Scientist: What surface does the binder cover? The target is a four helix bundle protein from Bacteria candidate phyla: MQNRQIKNLQMSRHPIHLRSYKFTLSVVELAKSIRVDTINRSLVSQMIRSGTSVSANLQEADAGISRKDFINKITISLKEARETIYWLTLLKDSNYIALDRWQAIVSEGDEIARILAQIKINSQRQAVK

The starting antibody Fv is: VH: QVQLLESGAVLARPGTSVKISCKASGFSITNFAMHWVKQRPGQGLEWIGGNKLSLGTTMYDPKFQGRVTITADTSTSTVFMELSSLRSEDTAVYYCAREMGASLDYWGQGTLVTVSS VL: DIQMTQSPSSLSASVGDRVTITCKASQDISGFLSWYQQKPEKAPKSLIYYADNLRDGVPSRFSGSGSGTDYTLTISSLQPEDFATYYCLQALNYPATFGGGTKVEIK

Modelled complex:
Amino acid sequence: MQNRQIKNLQMSRHPIHLRSYKFTLSVVELAKSIRVDTINRSLVSQMIRSGTSVSANLQEADAGISRKDFINKITISLKEARETIYWLTLLKDSNYIALDRWQAIVSEGDEIARILAQIKINSQRQAVK
Amino acid sequence: QVQLLESGAVLARPGTSVKISCKASGFSITNFAMHWVKQRPGQGLEWIGGNKLSLGTTMYDPKFQGRVTITADTSTSTVFMELSSLRSEDTAVYYCAREMGASLDYWGQGTLVTVSS
Amino acid sequence: DIQMTQSPSSLSASVGDRVTITCKASQDISGFLSWYQQKPEKAPKSLIYYADNLRDGVPSRFSGSGSGTDYTLTISSLQPEDFATYYCLQALNYPATFGGGTKVEIK
């Protein structure tokens, strides 16, 4: 009875929440290290937007009022994670990001994307209708 | 510049073992999963297994479980696949490949293993 | 295990034709689907990742689409250099699994 309520509250503290927030922080820290110029301005902006959206949409999923809303927010978070990897890689290939910085962030981004996809699929399975 | 360079062709007898190497350059084998893929003559692609050192994970297709061992040496940036108890159906080209974004973006040139009596 | 059913197993087409290859997964793979081209005696090349993202250096006549369980590779105007075998791969869940392949023959 009480243990079930505690476990339900702890779902909003699922490791993916902390992990995605830390990922967002690493994207922001990387962005601070980039000298912005007229060529890379929009690319850096896109990286920040998509990177911060991963954690933000995951937080909105917890606040959702329905399973459908939850699945939608997880799907958006997943899309943003994949998009962040794209921008990170484009910036690395354009020599704006060092290889070692890129490798670590993209490795974590790939793991987050896989976890979000698994959460989405599991939630769809529970959405019997 | 990412490159995967595999060891040379092998002629082996049934019942023996082979160990294939895959030397990586241009990236860290610690951060990216490295995979092995089999292709028999005239046949399709078949996933064998892979490892991701940063997660401490190694995964195998059940068809190869118990006969295949995937290892790595970070000091030489080299991944290895050892296949034991060789049989004729193990005659194939073996590729190593890097995973990024749930896809195999860079491939080695392939290692032909021929198992003959 | 996720089964990947790729069709057709082979096809013949003329230069300039639109070619469509499909892969169907036995369960939802959320776009964790990639496409590869393999020419005889050579290693596969990555064409498309995450279902619809074109790899750098791949001609724009190649495109990918699909979601859930159903995915498609399209070559909008077949060229002589597109003679090859094409494979899909799901790598959401292990074991990762390839489709059976599609051999494209050009007249």

Colleague: It covers a helical face where hydrophobic patches lie among charged side chains. Every complex here is a computed model, so the binding outcomes are predictions, not measurements. HC and LC mark the antibody's heavy and light chains, each numbered sequentially, and unmarked residues belong to the target.

Scientist: The starting design is our reference. What does HC Ser54Glu + LC Ser30Ile do?

Colleague: HC Ser54 grazes Ser107, and LC Ser30 makes a backbone hydrogen bond to Arg82. The modelled interaction gets much weaker. The glutamate bonds to Ser107, and the isoleucine keeps the Arg82 bond while reaching Ala117 and Ile121. However, LC Leu92 loses its backbone bond to Arg114, which may matter more.

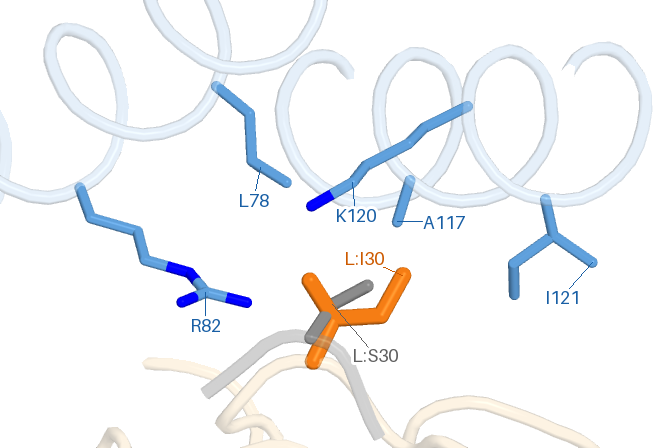
LC Ser30Ile near Arg82, Ala117 and Ile121, with the old side chain gray, the new one orange and target residues blue. Here and below, any dashes link polar atoms that lie close in one sampled model; only those that persist from model to model count as bonds in the text.

Scientist: And HC Ser28Asp + LC Tyr50Met?

Colleague: HC Ser28 has a backbone bond to Gln103, and LC Tyr50 rests against Arg82. The pair weakens the modelled interaction. The aspartate finds no steady partner and the methionine only skims Arg82, so either loss could be responsible.

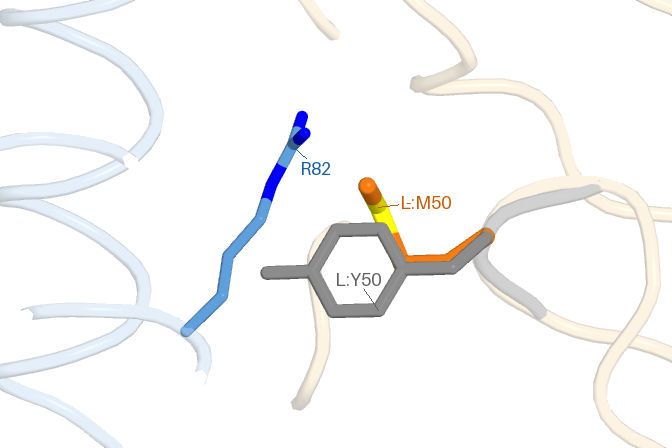
LC Tyr50Met beside Arg82, with the old binder superimposed on the new pose.

Scientist: What about LC Ser30Asn + LC Tyr50Val?

Colleague: Both original residues contact Arg82. The modelled interaction is far weaker, with no reliable pose from which to read contacts. Disturbing both partners of that arginine may be too much.

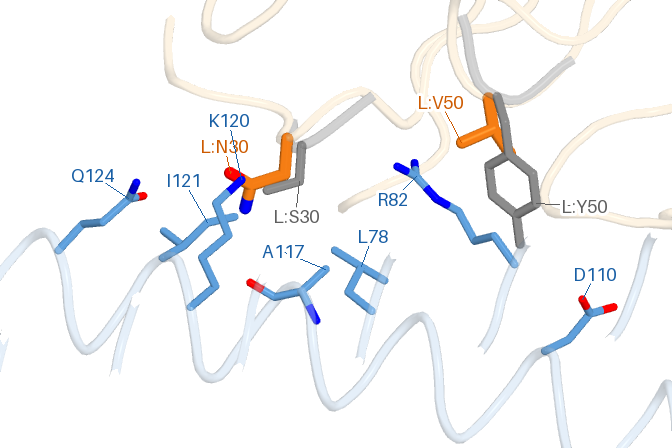
LC Ser30Asn + LC Tyr50Val superimposed on the earlier pose, near Arg82, Asp110 and Ile121.

Scientist: What happens with HC Gly26Phe?

Colleague: The glycine sits in the first HC loop, just brushing Leu99. The modelled interaction gets stronger, making this the reference. The ring hardly meets Leu99 and Gln103, but LC Asp28 gains a salt bridge to Lys120, and LC Tyr50 gains contact with Ile85 and a bond to Asp110. The effect is probably indirect.

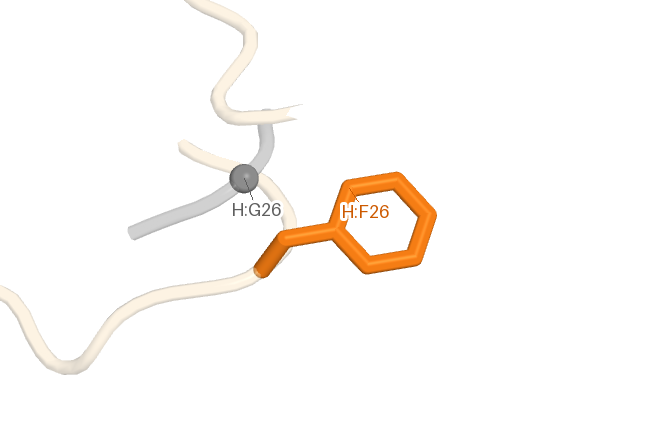
HC Gly26Phe, with no target residue close enough to be drawn.

Scientist: How does HC Ala102Asn + LC Ala91Trp fare?

Colleague: HC Ala102 lies lightly against Asp110, and LC Ala91 bonds to Arg114 through its backbone. This step gives a much weaker modelled interaction. Both new residues bond to Arg114, but LC contacts with Leu78, Ile85 and Lys120 disappear. The added bulk may displace the light chain.

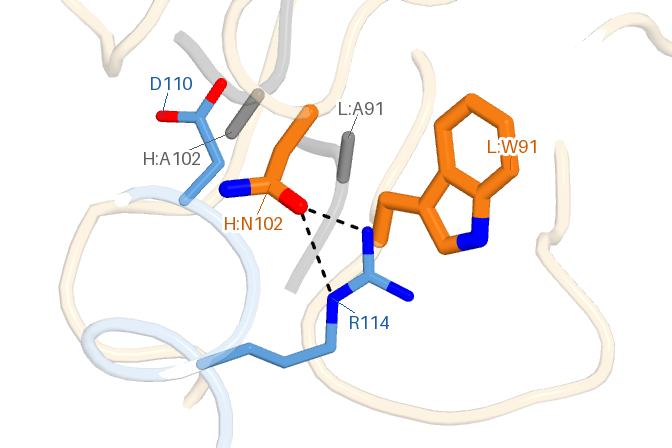
HC Ala102Asn + LC Ala91Trp beside Asp110 and Arg114.

Scientist: And LC Asn93Phe?

Colleague: The asparagine, in the third LC loop, hydrogen bonds to Gln118. The modelled interaction weakens. The ring lies against Gln118 and Ile121 but cannot replace that bond, and LC Leu92 loses its bond to Arg114. A polar side chain seems better suited here.

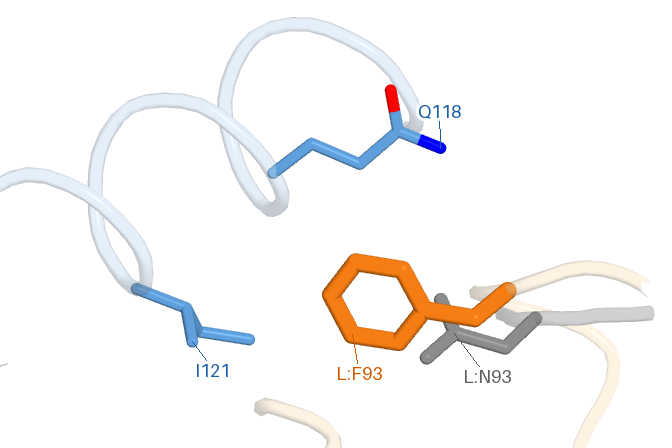
LC Asn93Phe next to Gln118 and Ile121.

Scientist: What does HC Gly101Arg do?

Colleague: This glycine in the third HC loop makes a backbone bond to Asp110. The modelled interaction comes out weaker. Arginine stretches across Ile85, Trp102 and Val106, but the bond goes, and HC Glu99 ends up near the similarly charged Asp110. In this loop context, the packing apparently fails to compensate.

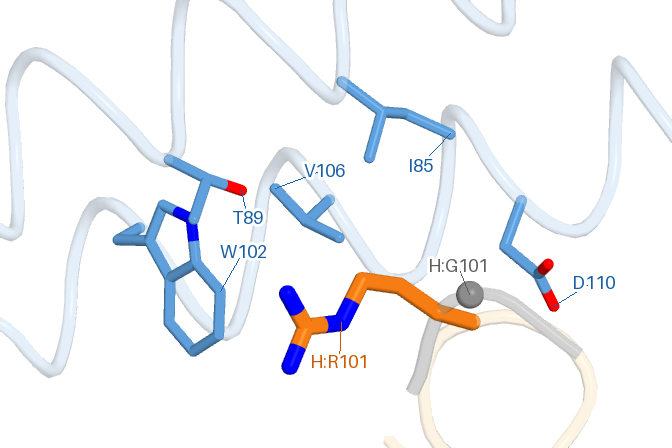
HC Gly101Arg among Ile85, Trp102, Val106 and Asp110.

Scientist: And next door, HC Met100His?

Colleague: The methionine nestles against Thr89, Trp102 and Val106. The mutation leaves the modelled interaction far weaker. Histidine bonds to Arg114 instead, leaving a largely hydrophobic patch that probably wants a less polar partner.

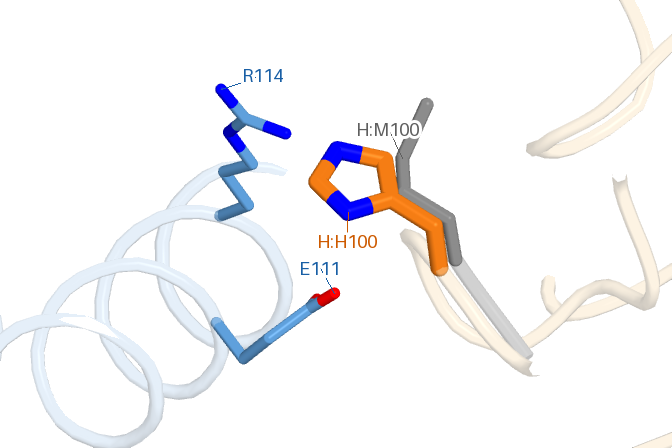
HC Met100His near Glu111 and Arg114, with the old binder superimposed on the new pose.

Scientist: What about HC Phe26Trp?

Colleague: The phenylalanine only skirts Leu99 and Gln103. With tryptophan, the modelled interaction gets weaker. It adds a backbone bond to Gln103, so the contacts don't explain the result.

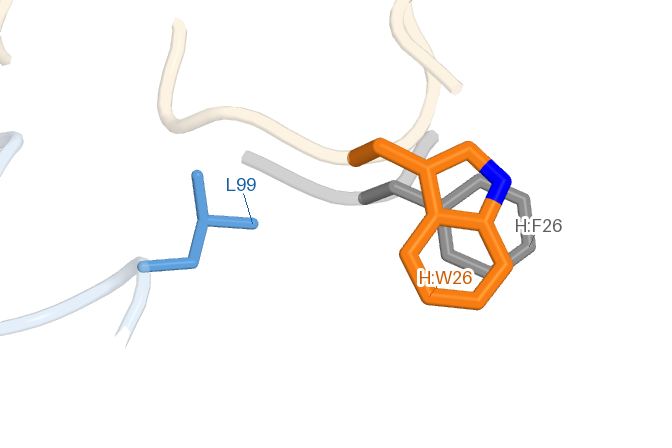
HC Phe26Trp near Leu99.

Scientist: How about LC Phe32Asn?

Colleague: That ring in the first LC loop lies against Leu78, Ala113, Arg114 and Ala117. The modelled interaction weakens sharply. Asparagine bonds to Arg82 but gives up this packing. Small alanines probably leave a flat surface that a ring covers well.

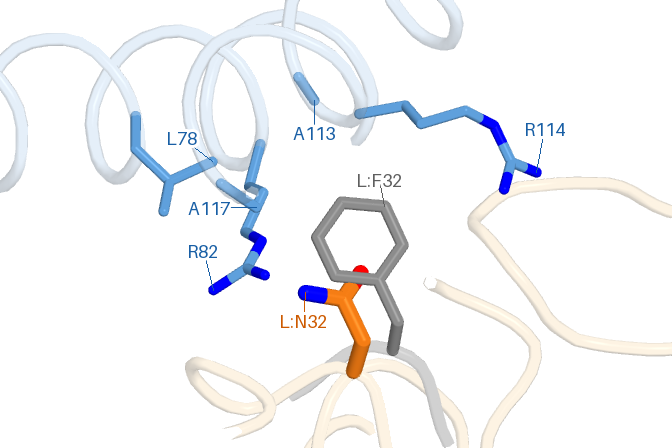
LC Phe32Asn among Leu78, Arg82, Ala113, Arg114 and Ala117.

Scientist: What comes of HC Asn31Thr + HC Gly101Arg + HC Ala102Ser?

Colleague: HC Asn31 contacts Gln103 and makes a backbone bond to Ser107, HC Gly101 bonds to Asp110, and HC Ala102 grazes it. Together the mutations strengthen the modelled interaction, and all three enter the reference. Threonine retains the Gln103 contact, arginine covers Ile85 and Trp102, and serine bonds to Asp110 and Arg114. Since the arginine was unfavorable alone, the serine may restore the hold on Asp110, though the threonine could contribute too.

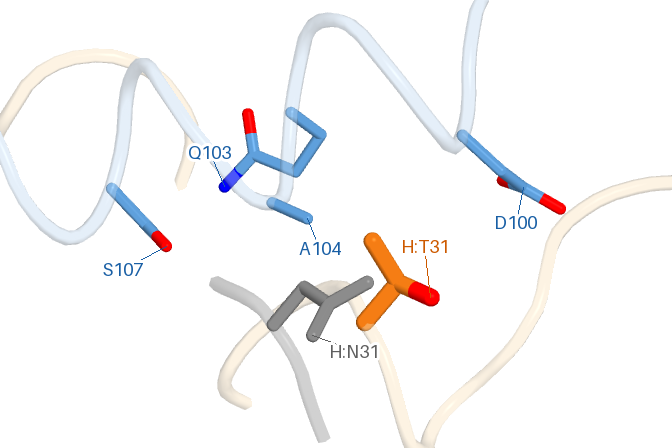
HC Asn31Thr near Gln103, Ala104 and Ser107.

Scientist: What about LC Gln27Leu + LC Leu92Arg?

Colleague: LC Gln27 brushes Arg125, and LC Leu92 leans on Arg114. The modelled interaction becomes much weaker, and the pose is uncertain. Repulsion between the new arginine and Arg114 is plausible, but the mutations aren't separated.

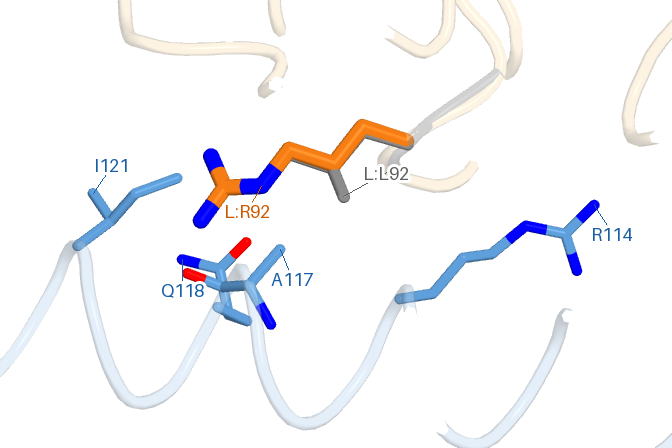
LC Leu92Arg superimposed on the earlier pose, near Arg114, Ala117 and Gln118.

Scientist: And HC Leu53Ile + HC Arg101Gly + LC Ser30Ile?

Colleague: HC Leu53 has no steady contact, HC Arg101 covers Ile85 and Trp102, and LC Ser30 now bonds to Arg82 through both backbone and side chain. A far weaker modelled interaction results. HC Ile53 still has no partner, and the glycine merely grazes Asp110. LC Ile30 reaches Ala117, Lys120 and Ile121 but keeps only the backbone bond. Losing the arginine's packing and the serine's hydroxyl may both hurt.

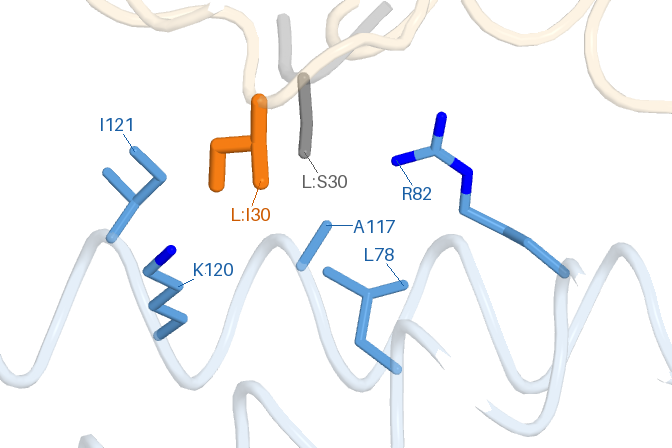
LC Ser30Ile among Arg82, Ala117, Lys120 and Ile121.

Scientist: What does HC Phe32Gln + LC Asp28Tyr + LC Leu92Tyr do?

Colleague: HC Phe32 touches Leu99 and Gln103, LC Asp28 touches Ile121, and LC Leu92 touches Arg114. The modelled interaction gets much weaker. The glutamine bonds to Gln103's backbone but leaves Leu99, LC Tyr28 stays on Ile121, and LC Tyr92 shifts to Ala117 and Gln118. Lost packing at Leu99 and Arg114 is a possible cause.

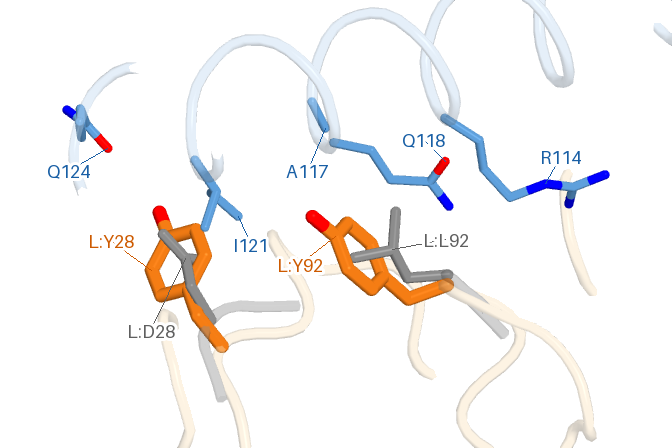
LC Leu92Tyr + LC Asp28Tyr near Arg114, Gln118 and Ile121.

Scientist: How does HC Met100Tyr + HC Arg101Gly + LC Tyr94Arg turn out?

Colleague: HC Met100 meets Trp102, HC Arg101 meets Ile85 and Trp102, and LC Tyr94 skims Arg114. The modelled interaction is much weaker. The new tyrosine bonds to Thr89 and covers Trp102 and Val106, so it may be tolerated. Likelier causes are the packing lost with glycine and the positive charge of LC Arg94 beside Arg114.

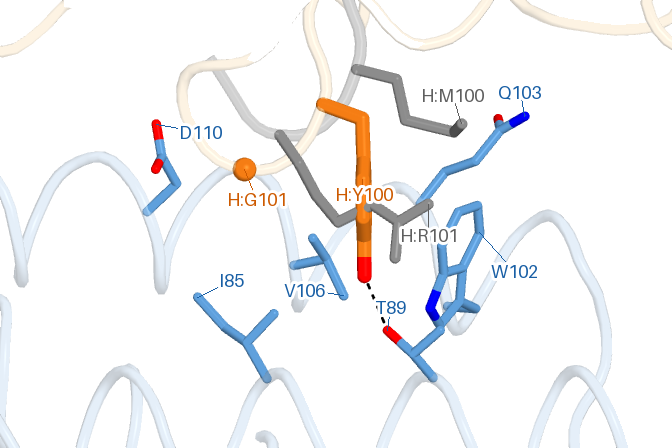
HC Met100Tyr + HC Arg101Gly near Ile85, Thr89, Trp102 and Val106.

Scientist: And HC Ser28Tyr + LC Phe32Asp?

Colleague: HC Ser28 now just brushes Asp100, while LC Phe32 lies on Ala113 and Arg114. These mutations greatly weaken the modelled interaction, and no dependable pose emerges. That fits the earlier cost of replacing this ring with a polar residue, though the tyrosine may share responsibility.

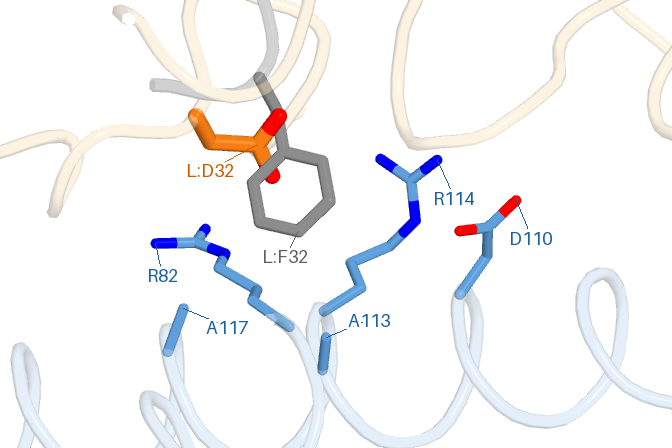
LC Phe32Asp near Asp110, Ala113, Arg114 and Ala117.

Scientist: What about HC Ser28Thr + HC Met100Phe?

Colleague: HC Ser28 has only that faint Asp100 contact, and HC Met100 rests on Trp102. The modelled interaction gets stronger, and the pair joins the reference. Threonine makes no steady contact, while phenylalanine spreads over Trp102, Gln103 and Val106. A nonpolar ring plausibly fills this patch better, though neither mutation is isolated.

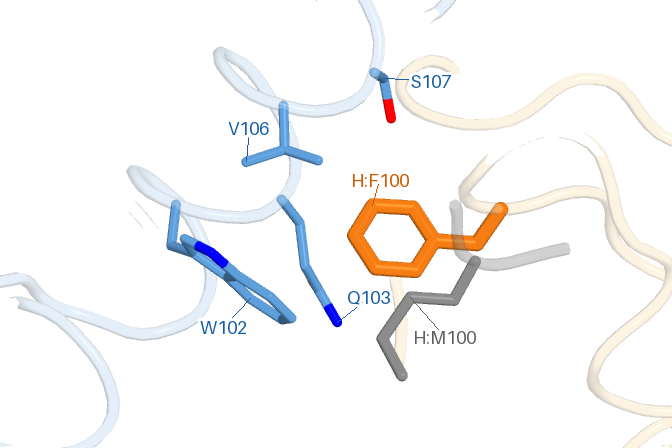
HC Met100Phe beside Trp102, Gln103 and Val106.

Scientist: Which design is best overall?

Colleague: That one, with a confident pose and a much stronger modelled interaction than the start. It carries HC Gly26Phe + HC Ser28Thr + HC Asn31Thr + HC Met100Phe + HC Gly101Arg + HC Ala102Ser, with the light chain unchanged: VH: QVQLLESGAVLARPGTSVKISCKASFFTITTFAMHWVKQRPGQGLEWIGGNKLSLGTTMYDPKFQGRVTITADTSTSTVFMELSSLRSEDTAVYYCAREFRSSLDYWGQGTLVTVSS VL: DIQMTQSPSSLSASVGDRVTITCKASQDISGFLSWYQQKPEKAPKSLIYYADNLRDGVPSRFSGSGSGTDYTLTISSLQPEDFATYYCLQALNYPATFGGGTKVEIK

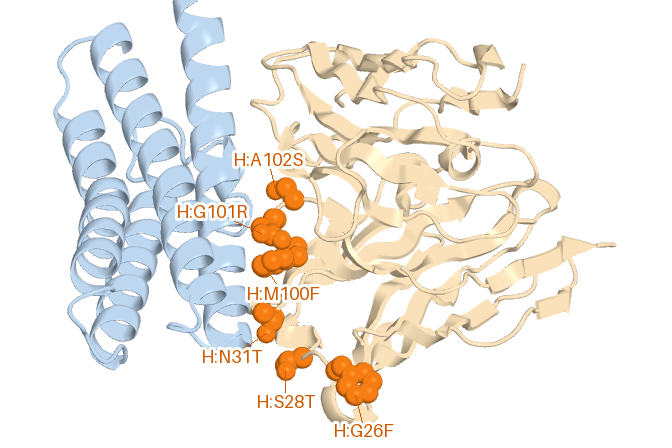
The final complex, with the target pale blue, the binder pale orange and side chains that differ from the start as orange spheres.

Scientist: So what does this target want?

Colleague: The predictions favor hydrophobic cover on either side of a charged center. Trp102 and Val106 suit a nonpolar ring at HC 100, with the long HC Arg101 alongside, while Ala113 and Ala117 suit the ring of LC Phe32. Between them, Asp110 and Arg114 take hydrogen bonds from the small HC Ser102, supported by LC Tyr50 at Asp110 and by HC Glu99's salt bridge and LC Ala91's backbone at Arg114. Around the edge, the models favor keeping LC Ser30 for Arg82, LC Asn93 for Gln118 and HC Lys52 for Glu111. Phenylalanine is preferred at HC 26, apparently indirectly.

They disfavor small polar replacements for LC Phe32, histidine at HC 100, and arginine at HC 101 without its accompanying mutations. Less certainly, since the evidence comes from combined mutations, they argue against crowding Arg114 or placing positive charge beside it.